The target is a phage gp6-like head-tail connector protein from Nitrosomonadaceae.

Target sequence: MPVKLITAPSSEPITLTEAKAQARFTSSAEDTFITDLIGQARELCESDTGLSLMPQTWELSLDNFADEMWLQHPPVTSITSIKYTDTNGVEQTLASTEYVLDAASDMKARVVLAVDKSWPDVYTGVNNVRILYVAGYASAAAVPKQLKRWMLIHINDWFKNREPIVIGTISSRIDHFDHLLDRYRIWGA

Starting binder sequence: SYFDTPEEDAQFEKETDAGIDLIEAVSQYEDDGDKEGARKALAEFKKEATPKDFNKIAKFYEEKLA

In silico complex, binder last:
Amino acid sequence: MPVKLITAPSSEPITLTEAKAQARFTSSAEDTFITDLIGQARELCESDTGLSLMPQTWELSLDNFADEMWLQHPPVTSITSIKYTDTNGVEQTLASTEYVLDAASDMKARVVLAVDKSWPDVYTGVNNVRILYVAGYASAAAVPKQLKRWMLIHINDWFKNREPIVIGTISSRIDHFDHLLDRYRIWGA
Amino acid sequence: SYFDTPEEDAQFEKETDAGIDLIEAVSQYEDDGDKEGARKALAEFKKEATPKDFNKIAKFYEEKLA
Repeated sequence: MPVKLITAPSSEPITLTEAKAQARFTSSAEDTFITDLIGQARELCESDTGLSLMPQTWELSLDNFADEMWLQHPPVTSITSIKYTDTNGVEQTLASTEYVLDAASDMKARVVLAVDKSWPDVYTGVNNVRILYVAGYASAAAVPKQLKRWMLIHINDWFKNREPIVIGTISSRIDHFDHLLDRYRIWGA
Repeated sequence: SYFDTPEEDAQFEKETDAGIDLIEAVSQYEDDGDKEGARKALAEFKKEATPKDFNKIAKFYEEKLA
């Protein structure tokens, strides 16, 4: 099921102040480096969990409408648009009154038909339905504490151990703790 | 809630916090020599480390803090 990141997050779940406090570092001399490490920790956490930690925009592409269209990279907060290729091969935007976002669970979200509606017919072939949606916690404060702590220990480890990262290797000093996030992973996604 | 029961969620949170507490305490030991602080954090982690993977972590740090 092809899903693609359209707009990367414009904010981070960890502030520079938090990262510097973790490292017990008070100078501004390394602010650019630490800022880069914050982004790397967020990306690693998102990769390991399948979550969107900060607001970002995804696109789900499907061949056809389905009764339930499940969205990845929770928590999903809104549907920006649903577009489809009609039977004449022309792109249409589906009115927002035709569907409902069901995000009752933080970890599972789906798009379903609104009451008394039906999906339009689509063109023959692939990628006829495109769902553009926003996912991520509303603010850095809303990110689960354990994930923020996990990111902070990685930032601190990378900051204090500035060996070059080789392909396929991140610091091995804390690799044993990467499994702490296994319990946040979205099973079956 | 991530698991089927509140008890499972609470146990998961305890195990995760204990593992992170251990990593932070070892980092503190490396910075200022507080080996006893790291040993206490290891003892707390071992109380919470019921999964086999967590036991591997405990064994690694037992050797480091011997």

All structures and outcomes here are computed rather than measured, with binding judged from each predicted interface.

The first design makes the edit F12L in binder helix 1, where the phenylalanine has no steady contact with the target. The calculation disfavors it relative to its parent, the starting binder. The variant cannot be placed confidently on the target, a result the contacts do not explain.

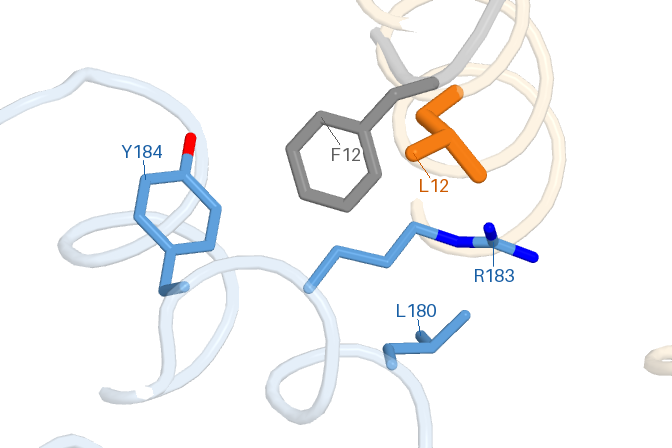
F12L, laid onto the parent's pose near target L180, R183 and Y184, with the old side chain gray, the new one orange and target residues blue. Here and below, any dashes link polar atoms that lie close in one sampled model; some don't hold up in repeat predictions, and the text doesn't count them.

I20E, also in helix 1, replaces an isoleucine that only grazes target I153. This design is disfavored, and no reliable pose emerges. A carboxylate is probably costly beside a nonpolar side chain, where it would shed water without compensation.

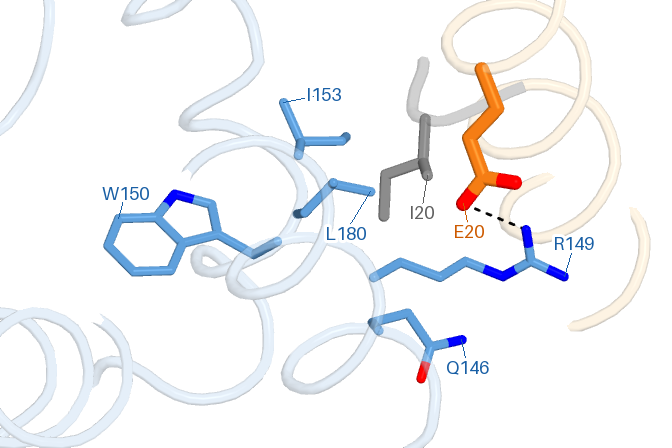
I20E beside target Q146, R149, W150, I153 and L180.

In helix 3, binder I57 rests against target F177, and I57T exchanges it for threonine. The calculation favors the parent. No dependable complex is predicted, perhaps because a hydroxyl is a poor partner for the aromatic ring.

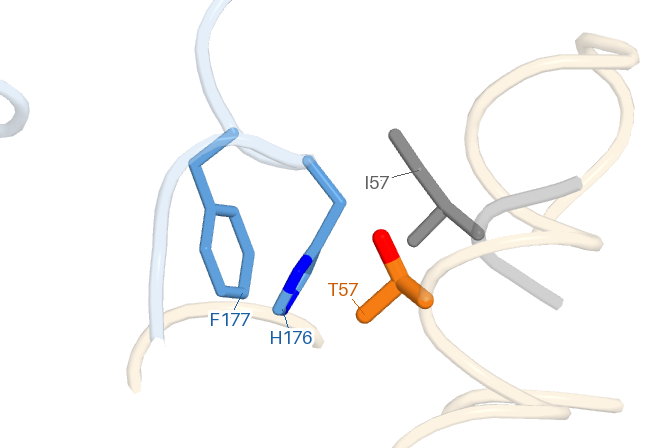
I57T with target H176 and F177.

F3D puts an aspartate in the binder's N-terminal loop, where F3 has no consistent target partner. The calculation is about indifferent, and the parent is kept. The pose shifts and binder F45 meets target F177, but D3 also lacks a steady contact, suggesting that this position matters little at this stage.

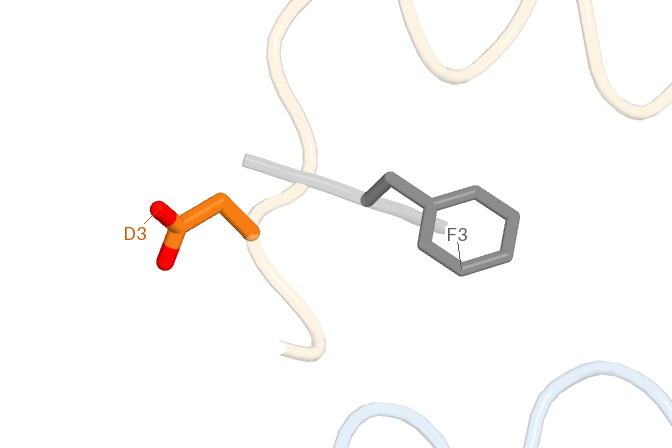
F3D, with the parent laid onto the new pose and no target residue close enough to draw.

I57Q substitutes glutamine for the isoleucine lying against target F177. It is disfavored by the calculation and yields no trustworthy pose. As with threonine, the likely difficulty is a polar group at a hydrophobic contact.

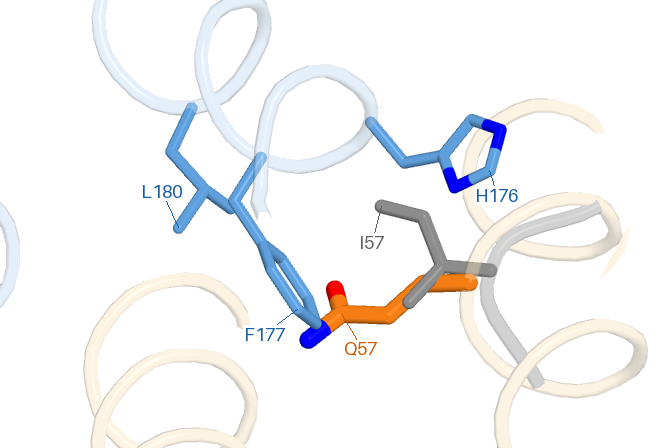
I57Q, laid onto the parent's pose, with target H176, F177 and L180.

E15W introduces tryptophan in helix 1, in place of a glutamate with no stable target contact. The calculation disfavors the edit. The binder's placement becomes uncertain, and the contacts offer no clear reason.

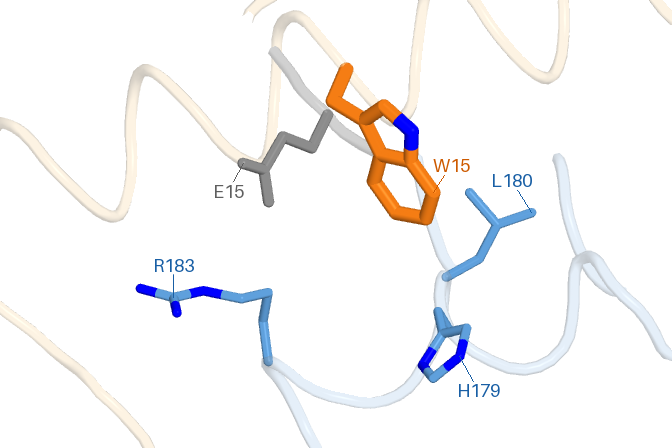
E15W near target H179, L180 and R183.

Farther along helix 1, S27M replaces a serine that does not steadily touch the target. This design is strongly favored by the calculation and becomes the parent. M27 lies against target I153, D157, R173 and I174, so a long, flexible, nonpolar side chain plausibly fills space that serine cannot reach. The pose also shifts. Binder S1 gains a backbone hydrogen bond to target D106, binder Y2 meets target M107, and binder T16 hydrogen-bonds to target R183, while binder F54 and I57 leave target L180 and F177, respectively. Some of the benefit may come from this resettling.

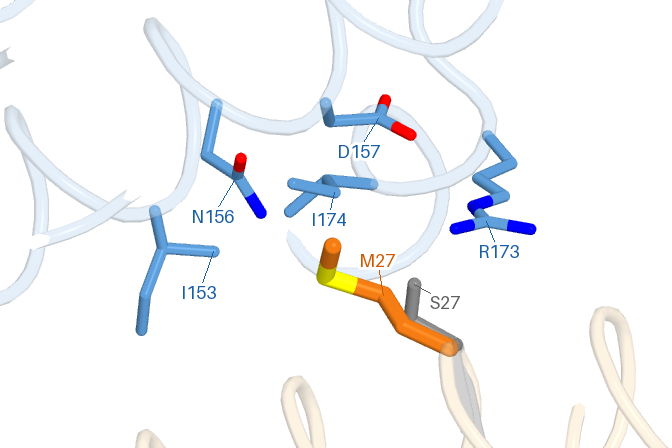
S27M, with the parent laid onto the new pose, among target I153, N156, D157, R173 and I174.

In the new parent, binder D31 forms a salt bridge with target R173, and D31Q replaces it with a neutral amide. The result is disfavored. Q31 holds no steady contact, and binder T16, M27 and Y61 lose target R183, I153 and H176, respectively, although binder F45 gains target L180. The negative charge probably helps secure this end of helix 1.

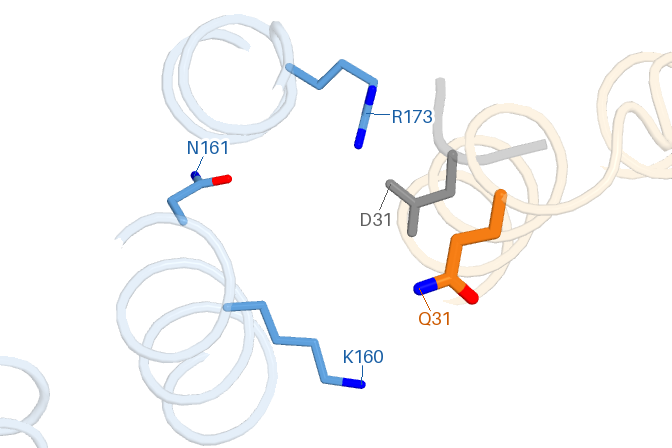
D31Q with target K160, N161 and R173.

Y61I alters a helix 3 tyrosine that spans target H176 and F177. Here the calculation favors the parent. I61 reaches only F177, and binder K56 comes away from target H179. The shorter, branched side chain appears unable to cover the surface that the ring does.

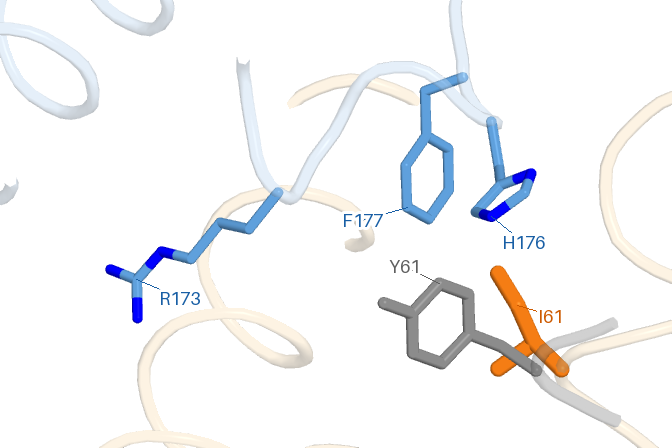
Y61I beside target R173, H176 and F177.

I23V trims a carbon from a helix 1 residue that sits against target F177. The edit is disfavored by the calculation. V23 touches both I174 and F177 of the target, but in a shifted pose. Binder Y2 trades target M107 for L51 and the backbone of Y184, and binder F12 and T16 lose their respective packing and hydrogen bond with target R183. Seating the smaller side chain may pull the rest of the helix out of position.

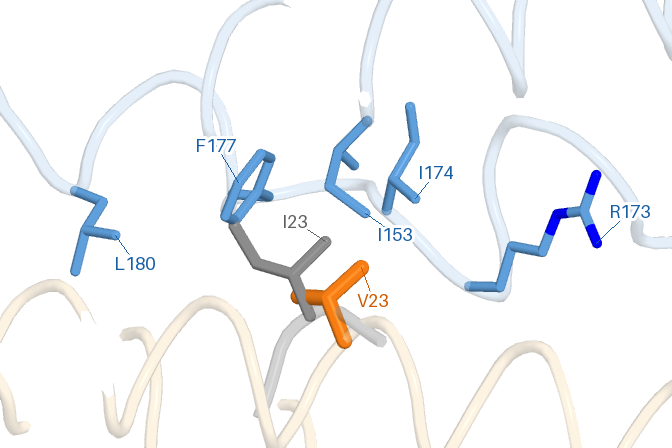
I23V among target I153, R173, I174, F177 and L180.

D31F puts an aromatic ring in place of the aspartate paired with target R173. The calculation strongly disfavors it. F31 finds no lasting partner, and the hydrogen bond from binder T16 to target R183 disappears, as does the salt bridge from binder K56 to target D182. Together with D31Q, this points to a need for negative charge, with a bulky nonpolar group the poorer substitute.

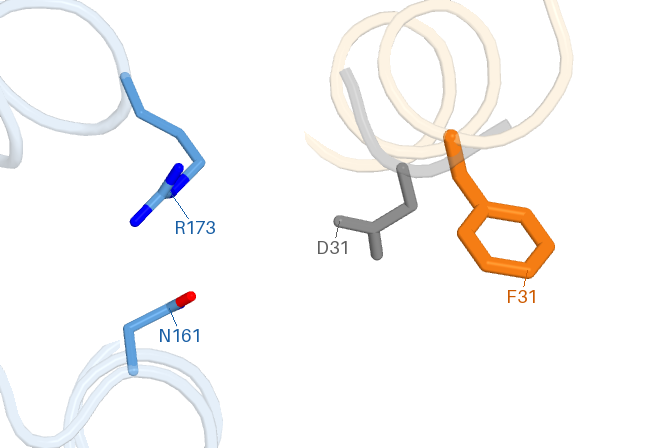
D31F near target N161 and R173.

With I23F, the isoleucine against target F177 becomes a larger, rigid phenylalanine. This design is heavily disfavored. F23 merely brushes F177 and the pose moves, separating binder Y2 and F12 from target Y184. New salt bridges from binder D4 and D31 to target R183 and K160 evidently do not compensate. Since both smaller and larger replacements fare worse, the site seems to select for isoleucine's size and shape.

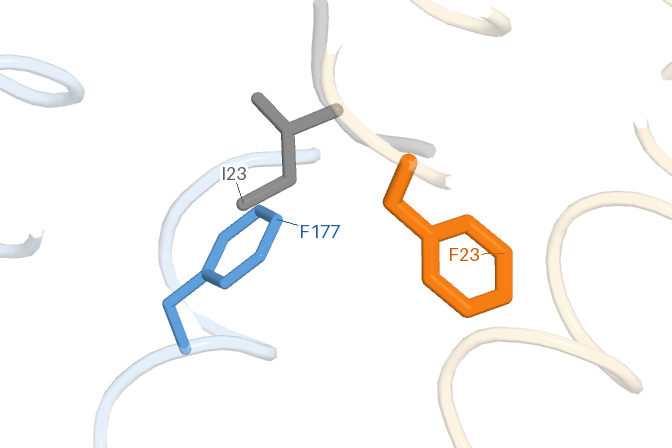
I23F and target F177, with the parent laid onto the new pose.

F12W enlarges a residue that, in the current parent, lies against target R183 and Y184 and makes a backbone hydrogen bond to R183. The parent is favored over this design. W12 retains only the packing with R183, and that arginine also loses its salt bridge with binder E15 and its hydrogen bond with binder T16. The bulkier indole may disturb this polar network.

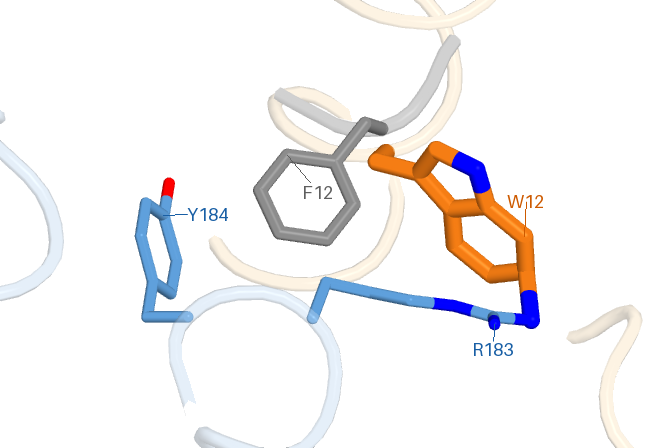
F12W with target R183 and Y184.

Binder D17, in helix 1, touches and hydrogen-bonds to target Q146 and forms a salt bridge with target R149. Its replacement in D17Y is disfavored by a wide margin, and the calculation finds no convincing placement for the binder. Tyrosine cannot supply the charge, and its ring probably fits poorly where a short carboxylate serves both partners.

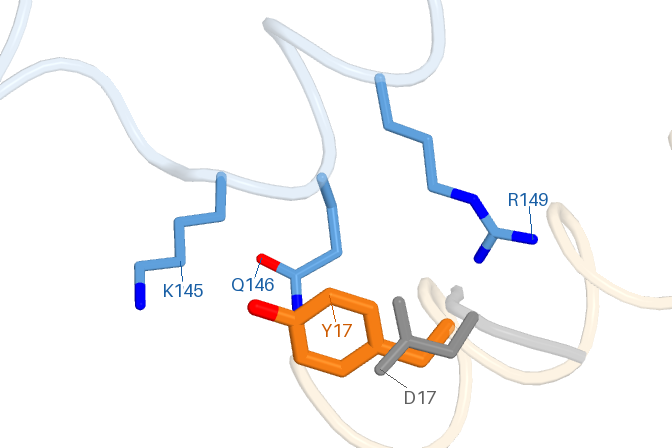
D17Y, laid onto the parent's pose, near target K145, Q146 and R149.

F12R exchanges the phenylalanine against target R183 and Y184 for arginine. The calculation favors this edit, and it is carried forward with S27M. R12 runs along target D182 and R183 and forms a salt bridge with D182. In the shifted pose, binder S1 and Y2 make backbone-to-backbone hydrogen bonds with target D182 and R185, and S1 leaves target D106 and meets W187. Binder E15 and T16 lose their bonds to target R183, as in F12W. Unlike leucine or tryptophan, however, arginine offers a charge complementary to D182, which together with the reseated N-terminus may outweigh those losses.

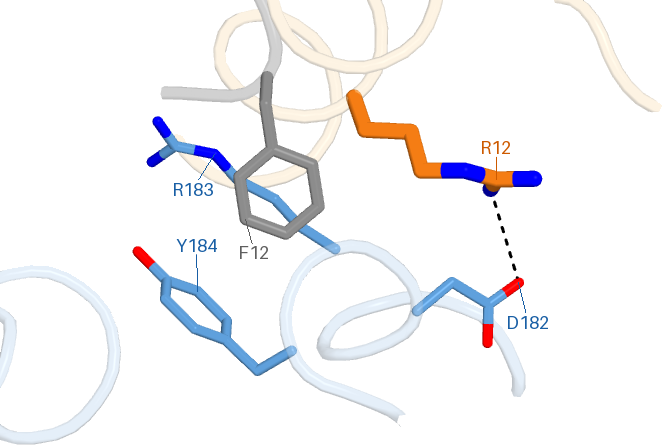
F12R beside target D182, R183 and Y184.

D53Y changes a helix 3 aspartate that touches and hydrogen-bonds to target H179. It is neither clearly favored nor disfavored, so the parent stands. Y53 stays against H179 without the hydrogen bond, and binder S1 loses its packing with target W187. Contact with the ring may roughly make up for the polar interaction.

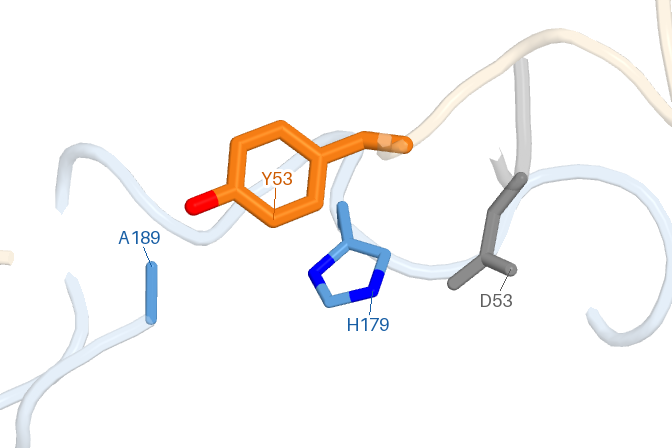
D53Y with target H179 and A189, the parent laid onto the new pose.

I57V shortens the isoleucine that now contacts target H176 and F177. This design is favored by the calculation, and the edit is kept. V57 preserves both contacts, while binder F54 gains target F177 and L180. Against that, binder F3 loses target W187 and binder D53 approaches the like-charged target D182. A smaller hydrophobic residue may let helix 3 settle closer. Threonine has a similar shape but is disfavored, which implicates its polarity, although that edit is made on a different parent.

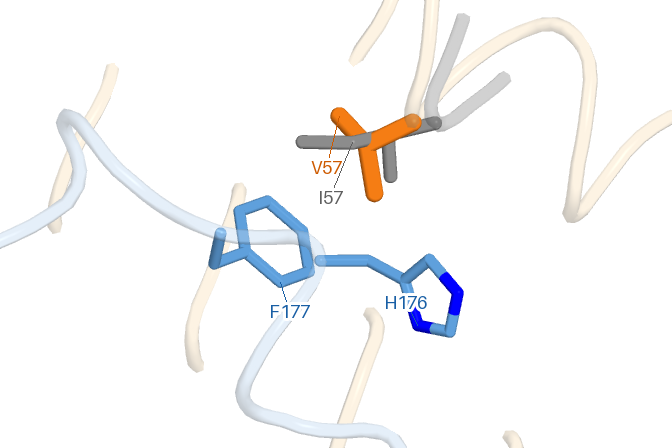
I57V with target H176 and F177.

The best design overall combines S27M, F12R and I57V. The calculation strongly favors it over the starting binder and predicts its interface with confidence.

Final binder sequence: SYFDTPEEDAQREKETDAGIDLIEAVMQYEDDGDKEGARKALAEFKKEATPKDFNKVAKFYEEKLA

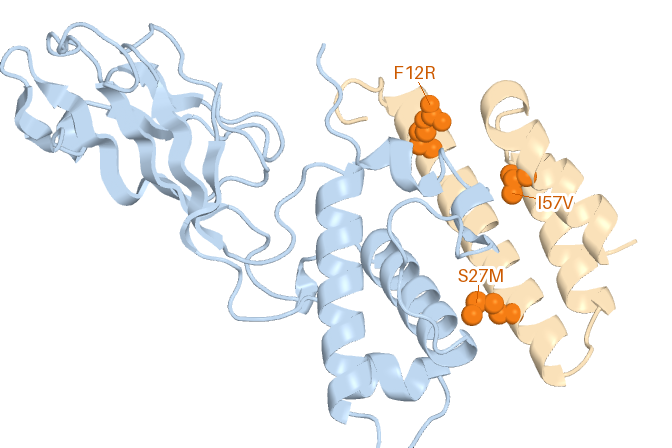
The final complex, with the target pale blue, the binder pale orange and the side chains changed by F12R, S27M and I57V as orange spheres.

Against this target, the predictions favor a closely fitted hydrophobic center covering target W150, I153, I174, F177 and L180. Binder helix 1 supplies I20 and I23, and the long side chain of M27 extends the interface to target N156 and D157 in the final pose. Binder F45, F54, V57 and Y61 gather around target F177, with binder F60 on target H176. Among the residues tried, position 23 prefers isoleucine, position 57 a small nonpolar side chain and position 61 an aromatic ring.

Around that center, the predictions favor complementary charges: arginine at binder position 12 for target D182, an acid at 17 for target R149 and Q146, and an acid at 31 for target R173 or, in the final pose, K160. Binder D9 and E13 also pair with target R183, binder D21 and E24 with target R149, and binder E30 with target R173, though no edit tests these. For predicted binding, the changes to avoid in the binder are polar groups at 20 or 57, loss of the acids at 17 or 31, resizing at 23, isoleucine at 61, leucine at 12, and tryptophan at 12 or 15.